A tryptophan on one of the target's helices marks this binding site, with a second tryptophan on a loop close by. The target is a bacterial toxin 44 domain-containing protein, and the binder is a three-helix miniprotein of 67 residues. All structures and binding outcomes here come from computation, and none has been measured.

Target sequence: MAVIPLLPKEGIALVLANMRIARAQGMSRDMAIPTTYLWFYQKVRNKGPWDYKQGHPELANFGNFNYGSAGYAAGIPSETLLMGAGWAQERAKTSKKKWGHWYQKPPYGDDPRDQFWIRQGIDYAKKHGY

Starting binder sequence: MSRRERREYRRAKKDYKELLKLAEEKFKDSEDKEIKKILREGKEALKNGKYSAMKKAYKYILVILLA

Predicted complex (target, then binder):
């Protein structure tokens, strides 16, 4: 069972809505096509509409949770989502040597706490039939 | 190579060409050396036409599209 982070005022309904939007964007495919990846990036990037920690640092874990759940619903593989977070961490130059590299193994150059919340989001989406 | 394998290969190559085109457009003005290396190696994988090389490059290019 997925662990649920601190939620925004909209509650879990926001996650459910975002997963439905993401699945529709992925054309209800089990495997996302490349244009779906570009769409998803625009949602989750810094200052994008799904950057929930913007102005609300207490929602950083929710941001990771939503990235995992909506990304999986869109048809993006679990490993790709986790590697993508590591890639972003390394590009931001906030990674640490002990976290390795995005192209290797968990935590893919990312903070293990961020990886945990992404995995909880992925598990949540799986539980909801995605 | 069987007829099924040739058809599967052609479909995968078409998808890979599309992926590479989208990534090159997204990062056309990028100065990031690692992105440029990934795209250069992706172009080389397409030229060589080896299915395994394209599959490996496909994964990495998808990852950088997320960031």

Each variant mutates the baseline, meaning the best binder so far, and is compared with it.

## Variant 1: Ala67Trp

The binder's terminal Ala67 rests against target Trp87 and Ala88. Which way does Ala67Trp move predicted binding?

Neither way, so the baseline stays. The tryptophan also reaches target Tyr41, Tyr67 and Gly84, hydrogen bonding to the glycine's backbone, while binder Leu66 loses target Ile76. Extra contact here apparently adds little.

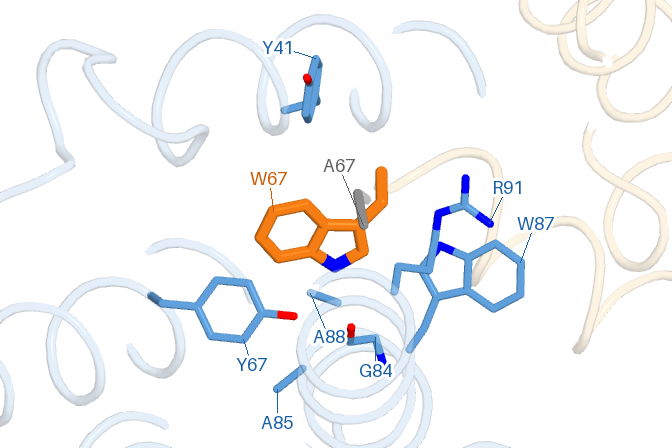
Ala67Trp, old side chain gray and new orange, with target residues including Tyr41, Tyr67, Gly84 and Trp87 in blue. These views use one predicted model apiece and draw its polar contacts as dashes; the text counts only contacts that most of the models share.

## Variant 2: Arg10Lys

Binder Arg10, in helix 1, has no lasting contact with the target. Is Arg10Lys an improvement?

Yes, it is a predicted improvement, and Lys10 joins the baseline. Lysine keeps the positive charge and likewise makes no stable contact, while binder Leu66 loses target Leu81. The contacts do not explain the gain.

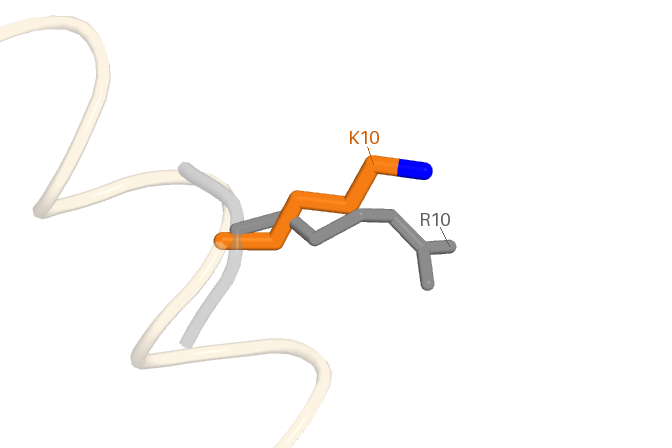
Arg10Lys, with the old binder laid onto the new pose and no target residue close enough to draw.

## Variant 3: Leu66Ala

Binder Leu66, in helix 3, nestles against target Tyr37, Ile76 and Thr80. True or false: Leu66Ala weakens predicted binding.

True, and by a large margin, so leucine stays. Alanine retains only target Tyr37, although binder Ala67 picks up target Gly84. A methyl group probably leaves empty the largely nonpolar space that leucine fills.

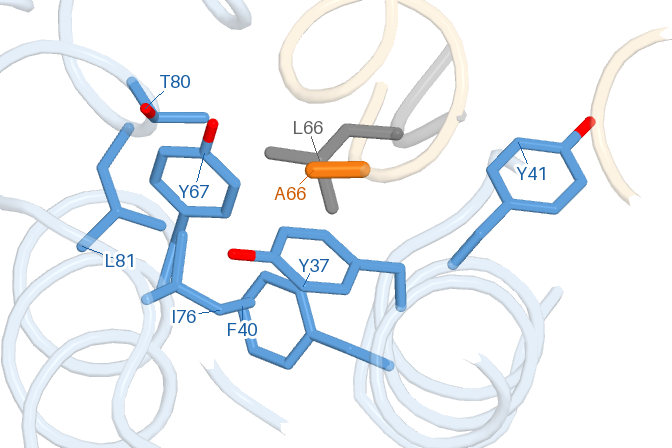
Leu66Ala among target residues including Tyr37, Phe40, Ile76 and Thr80.

## Variant 4: Val63Met

Binder Val63, in helix 3, sits among target Thr80, Met83, Trp87 and Trp102. In which direction, if any, does Val63Met shift binding?

Sharply downward in the prediction, so valine stays. The complex cannot be modelled reliably, leaving methionine's contacts unknown. Both residues are hydrophobic, which suggests that the longer chain does not fit a space suited to compact valine.

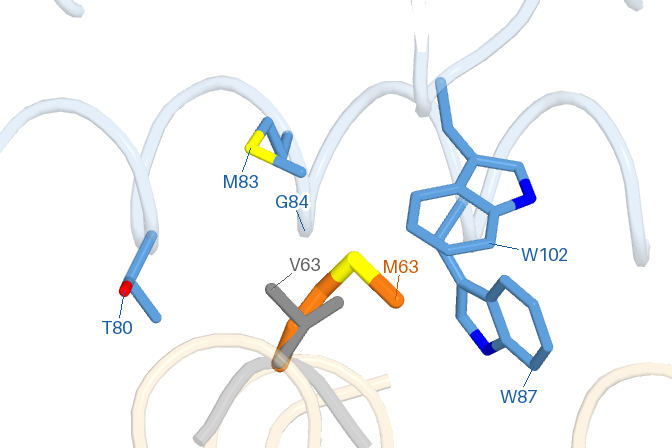
Val63Met with target Thr80, Met83, Gly84, Trp87 and Trp102.

## Variant 5: Leu62Asp

Binder Leu62, in helix 3, leans on target Tyr37. Does Leu62Asp improve on the baseline?

No, it is a predicted step backward and is dropped. Aspartate still touches target Tyr37 and adds a hydrogen bond to it, but that probably cannot repay the cost of stripping water from a charged group. Binder Arg11 also comes near the like-charged target Arg29.

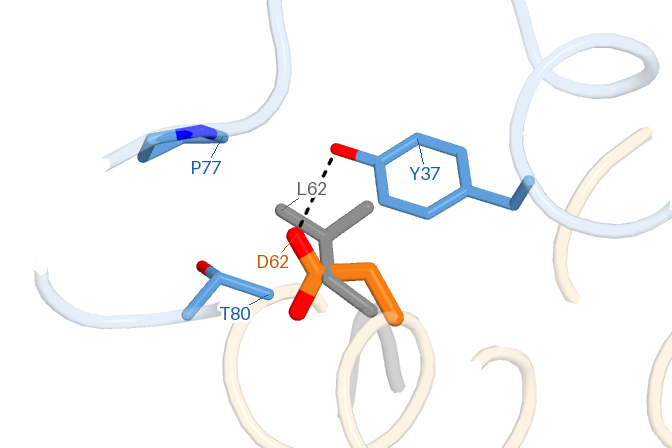
Leu62Asp with target Tyr37, Pro77 and Thr80.

## Variant 6: Leu19Ala and Asp32Glu

Binder Leu19, in helix 1, touches target Pro34 and Tyr37, and binder Asp32, in a loop, forms a salt bridge with target Arg91. True or false: with Leu19Ala and Asp32Glu, predicted binding falls below the baseline.

False; it is predicted to bind better, and both mutations carry forward. Ala19 keeps only target Pro34, Glu32 keeps the salt bridge, and binder Tyr58 now meets Pro34 too. Alanine may relieve crowding, or the longer glutamate may reach its partner more easily, but neither can be credited alone.

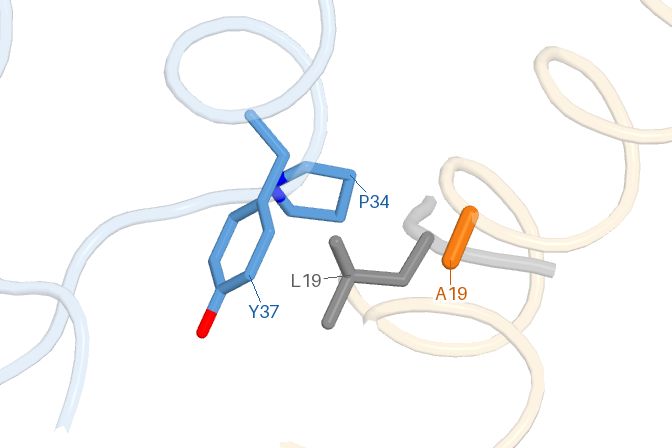
Leu19Ala beside target Pro34 and Tyr37.

## Variant 7: Leu22Ile and Val63Arg

Binder Leu22, in helix 1, covers target Pro34, Thr35 and Leu38, while binder Val63 contacts target Thr80, Met83 and both tryptophans. Which way do Leu22Ile and Val63Arg take binding?

Downward: predicted binding deteriorates greatly, and neither is kept. Ile22 holds only target Leu38. Arg63 gains a salt bridge to target Glu79 but leaves both tryptophans, and binder Glu32 loses its bridge to target Arg91. Lost nonpolar packing is a likely cause, though either mutation could be responsible.

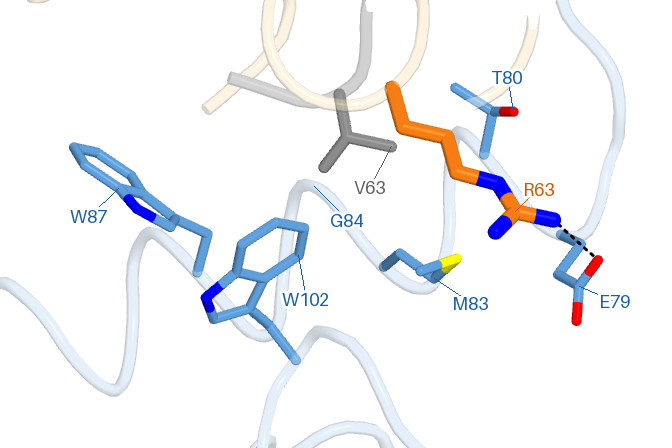
Val63Arg with target residues including Glu79, Met83, Trp87 and Trp102.

## Variant 8: Lys26Val and Leu62Val

Binder Lys26, in helix 1, lies against target Tyr41, and binder Leu62 against target Pro34 and Tyr37. Are Lys26Val and Leu62Val together an improvement?

No, predicted binding is on par, and the baseline stands. Val26 only grazes target Leu38, Val62 keeps target Tyr37, and binder Tyr58 leaves target Pro34. Unlike aspartate, valine keeps position 62 nonpolar, which may be enough.

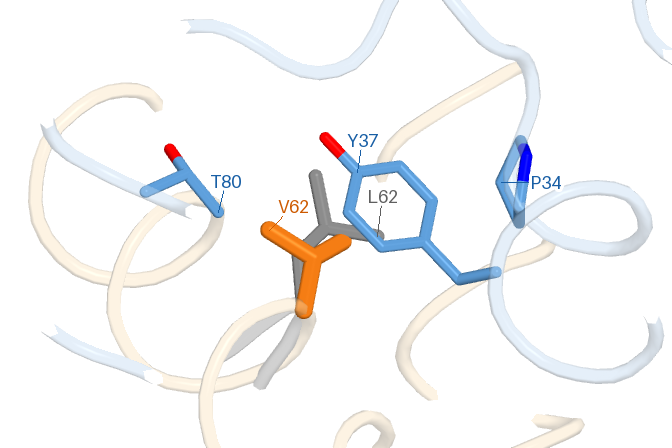
Leu62Val with target Pro34, Tyr37 and Thr80.

## Variant 9: Lys50Asp

Binder Lys50 occupies a loop and has no regular partner on the target. True or false: Lys50Asp lowers predicted affinity.

False; the variant is expected to bind about as well, and is not adopted. Aspartate also finds no partner, so the charge reversal is probably too remote to matter.

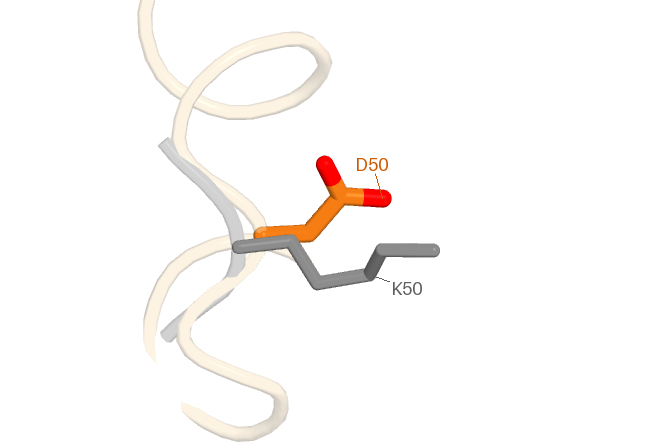
Lys50Asp, with no target residue near enough to show.

## Variant 10: Tyr58Met

Binder Tyr58, in helix 3, rests on target Pro34. In which direction, if any, does Tyr58Met move binding?

Downward: predicted binding deteriorates, so tyrosine stays. Methionine hardly reaches the proline. Binder Ile64 loses its backbone hydrogen bond to target Trp87 and its contact with target Trp102, so the cost may arise elsewhere along the helix.

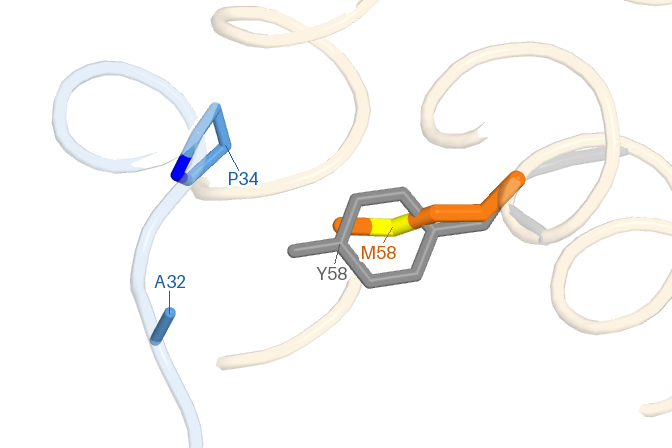
Tyr58Met beside target Ala32 and Pro34.

## Variant 11: Tyr58Arg

Tyr58Arg replaces the same binder ring on target Pro34. Is this variant better than the baseline?

No, it is predicted to be on par, and is not kept. Arginine merely brushes target Ala32 and Pro34, and binder Ile64 again loses its hydrogen bond, so neither the ring nor that bond seems essential. Ile64 does keep target Trp102, which might explain the difference from methionine.

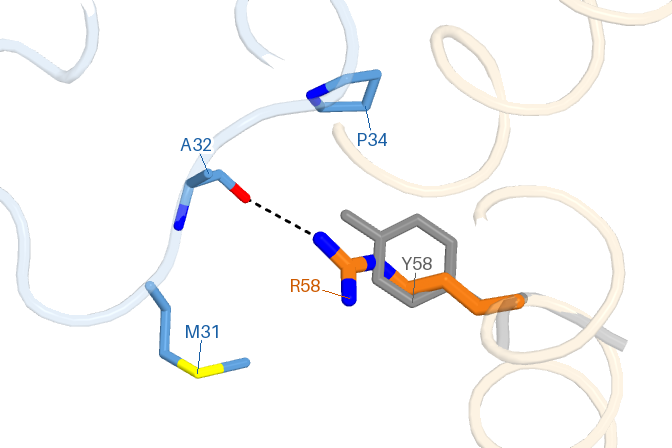
Tyr58Arg with target Met31, Ala32 and Pro34.

## Variant 12: Leu22Phe and Ala67Met

Binder Leu22 touches target Pro34, Thr35 and Leu38. Binder Ala67 touches target Trp87 and Ala88, with a backbone hydrogen bond to target Arg91. True or false: Leu22Phe with Ala67Met weakens predicted binding.

False; modelled binding holds level, and the baseline is unchanged. Phe22 keeps leucine's partners, while Met67 meets target Tyr67, Gly84 and Ala88. Binder Leu66 gains contacts as binder Tyr60, Ile64 and Leu65 lose some, so the effects may cancel.

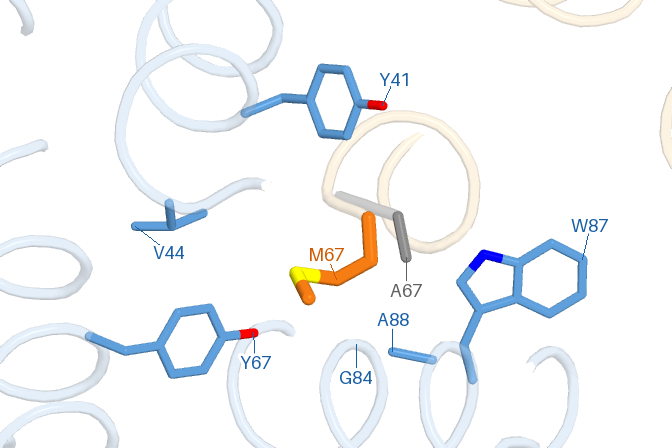
Ala67Met with target residues including Tyr67, Gly84, Trp87 and Ala88.

## Variant 13: Ala19Tyr and Ile64Glu

Binder Ala19 touches target Pro34. Binder Ile64, in helix 3, lies against target Trp87 and Trp102, with a backbone hydrogen bond to the former. Which way does binding go with Ala19Tyr and Ile64Glu?

Steeply downward in the prediction, and both are discarded. No dependable bound arrangement emerges. Tyrosine may crowd the proline, or glutamate may bury a charge against the tryptophans; this pair cannot separate the two possibilities.

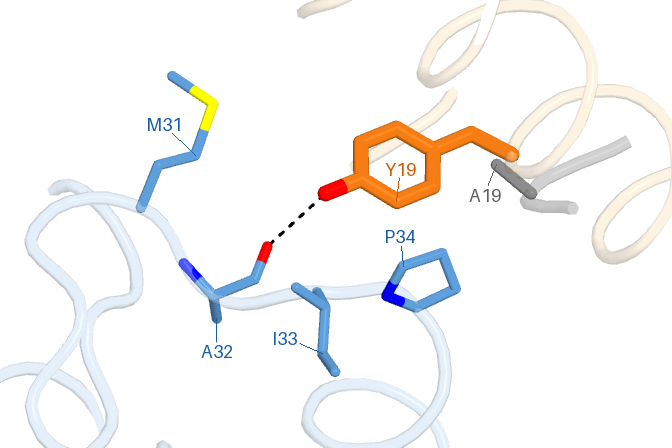
Ala19Tyr with target Met31, Ala32, Ile33 and Pro34.

## Variant 14: Tyr16Leu

Binder Tyr16, in helix 1, makes no persistent target contact. Is Tyr16Leu an improvement?

Yes, predicted binding improves, and Leu16 enters the baseline. Leucine makes no lasting contact either, while target Trp87 gains binder Glu34 and loses binder Val63. Leucine favors helices and may help the binder's own fold, but the contacts offer no clear explanation.

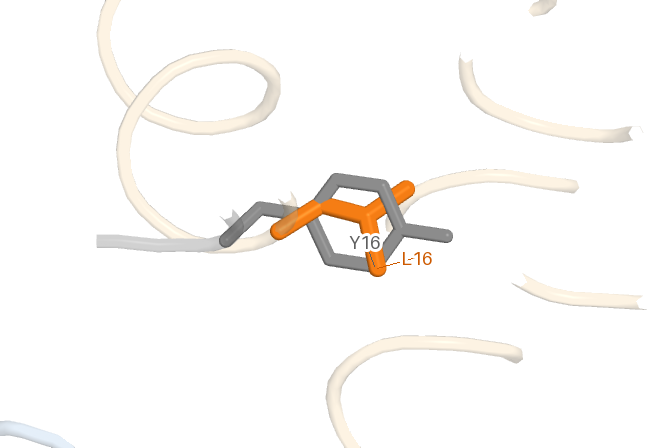
Tyr16Leu, with no target residue within drawing distance.

## Variant 15: Ile64Leu

Binder Ile64 presses against target Trp87 and Trp102. True or false: with Ile64Leu, predicted binding falls short of the baseline.

False; it is computed to bind about as well, and isoleucine stays. Leucine preserves both contacts and the backbone hydrogen bond to target Trp87. Nonpolar bulk seems to matter more here than where the side chain branches.

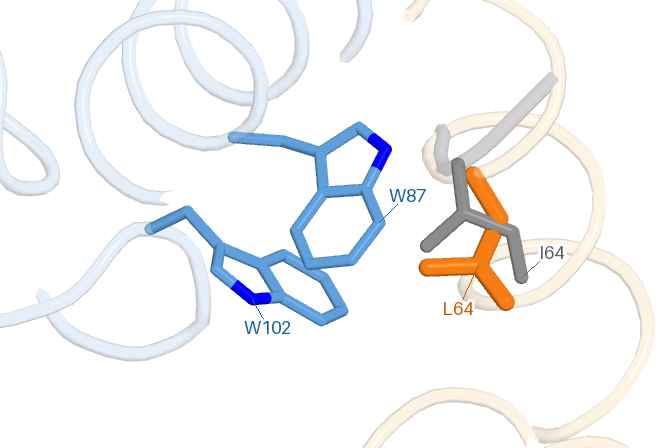
Ile64Leu beside target Trp87 and Trp102.

## Variant 16: Lys55Ala

Binder Lys55 belongs to helix 3 but has no consistent target contact. What direction of change, if any, follows from Lys55Ala?

No directional change is predicted, so lysine remains. Alanine does not engage the target either, suggesting that this side chain contributes little to the interface.

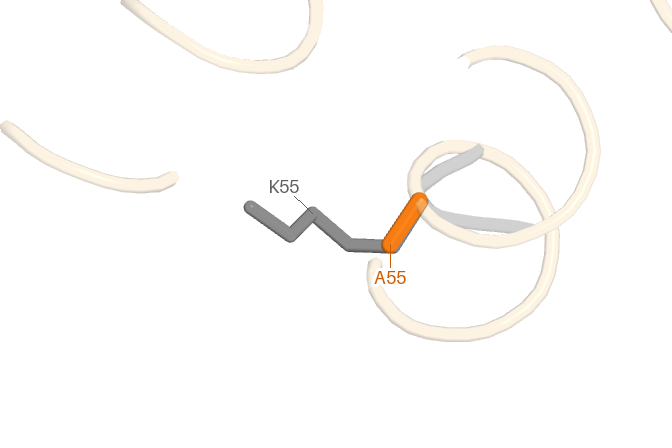
Lys55Ala, with no target residue close enough to appear.

## Variant 17: Ile38Glu

Binder Ile38, in helix 2, touches target Trp102. Does Ile38Glu improve on the baseline?

No, predicted binding is on par, and isoleucine is retained. Glutamate still lies against target Trp102, though binder Glu34 stops packing there. Perhaps its methylene groups meet the ring while its charged tip stays in water.

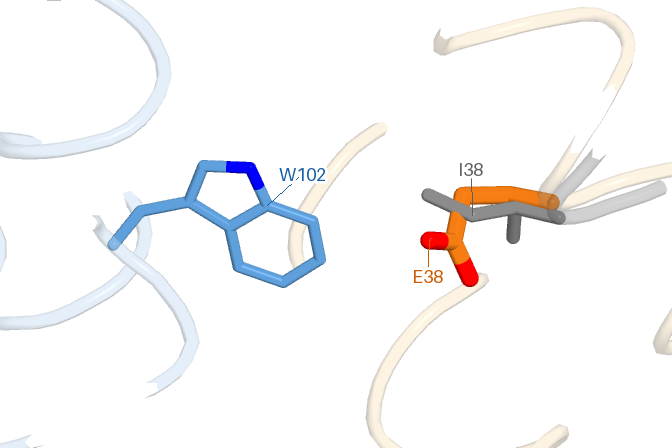
Ile38Glu next to target Trp102.

## Variant 18: Glu32Val

Binder Glu32 forms the loop's salt bridge to target Arg91. True or false: Glu32Val reduces predicted binding.

False; the variant is expected to bind about as well, and the baseline stands. Valine has no stable target contact. The lost salt bridge is probably worth little, as is common when water competes for both charges.

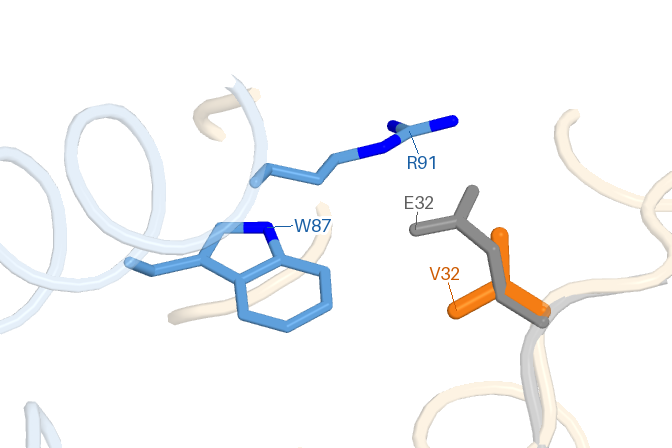
Glu32Val with target Trp87 and Arg91.

## What the predictions favor

The best design carries Arg10Lys, Tyr16Leu, Leu19Ala and Asp32Glu, and is predicted to bind far better than the start, with a confidently modelled interface.

Its sequence: MSRRERREYKRAKKDLKEALKLAEEKFKDSEEKEIKKILREGKEALKNGKYSAMKKAYKYILVILLA

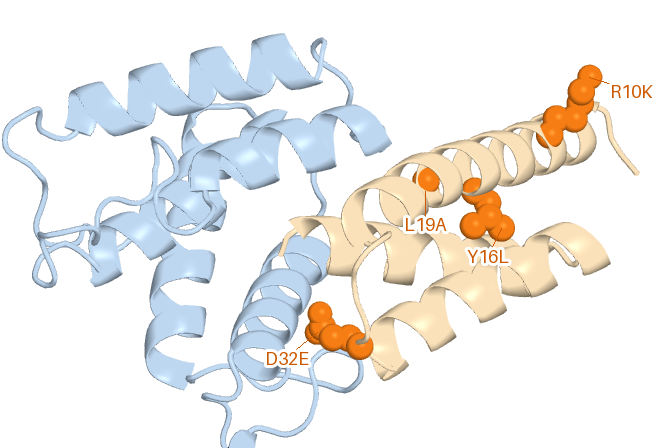
The whole final complex, with the target pale blue, the binder pale orange and side chains that differ from the start as orange spheres.

The predictions favor a nonpolar face on binder helix 3, matched closely to the target. That means compact valine at 63, against target Thr80, Met83 and Trp102, and a full-sized leucine at 66, against target Tyr37, Phe40 and Thr80. Leucine or valine suits binder position 62, on target Tyr37, and isoleucine or leucine suits 64, against the two tryptophans.

Around this core, they favor binder Ala19 beside target Pro34, in combination with binder Glu32, and tyrosine or arginine over methionine at 58. Binder Lys10 and Leu16 help without lasting target contact, while positions 26, 32, 38, 50, 55 and 67 tolerate change. The predictions argue against shrinking 66 to alanine, lengthening 63, or placing a negative charge at 62 and possibly 64. In these variants, a new hydrogen bond or salt bridge does not make up for replacing a well-fitted nonpolar side chain in the core.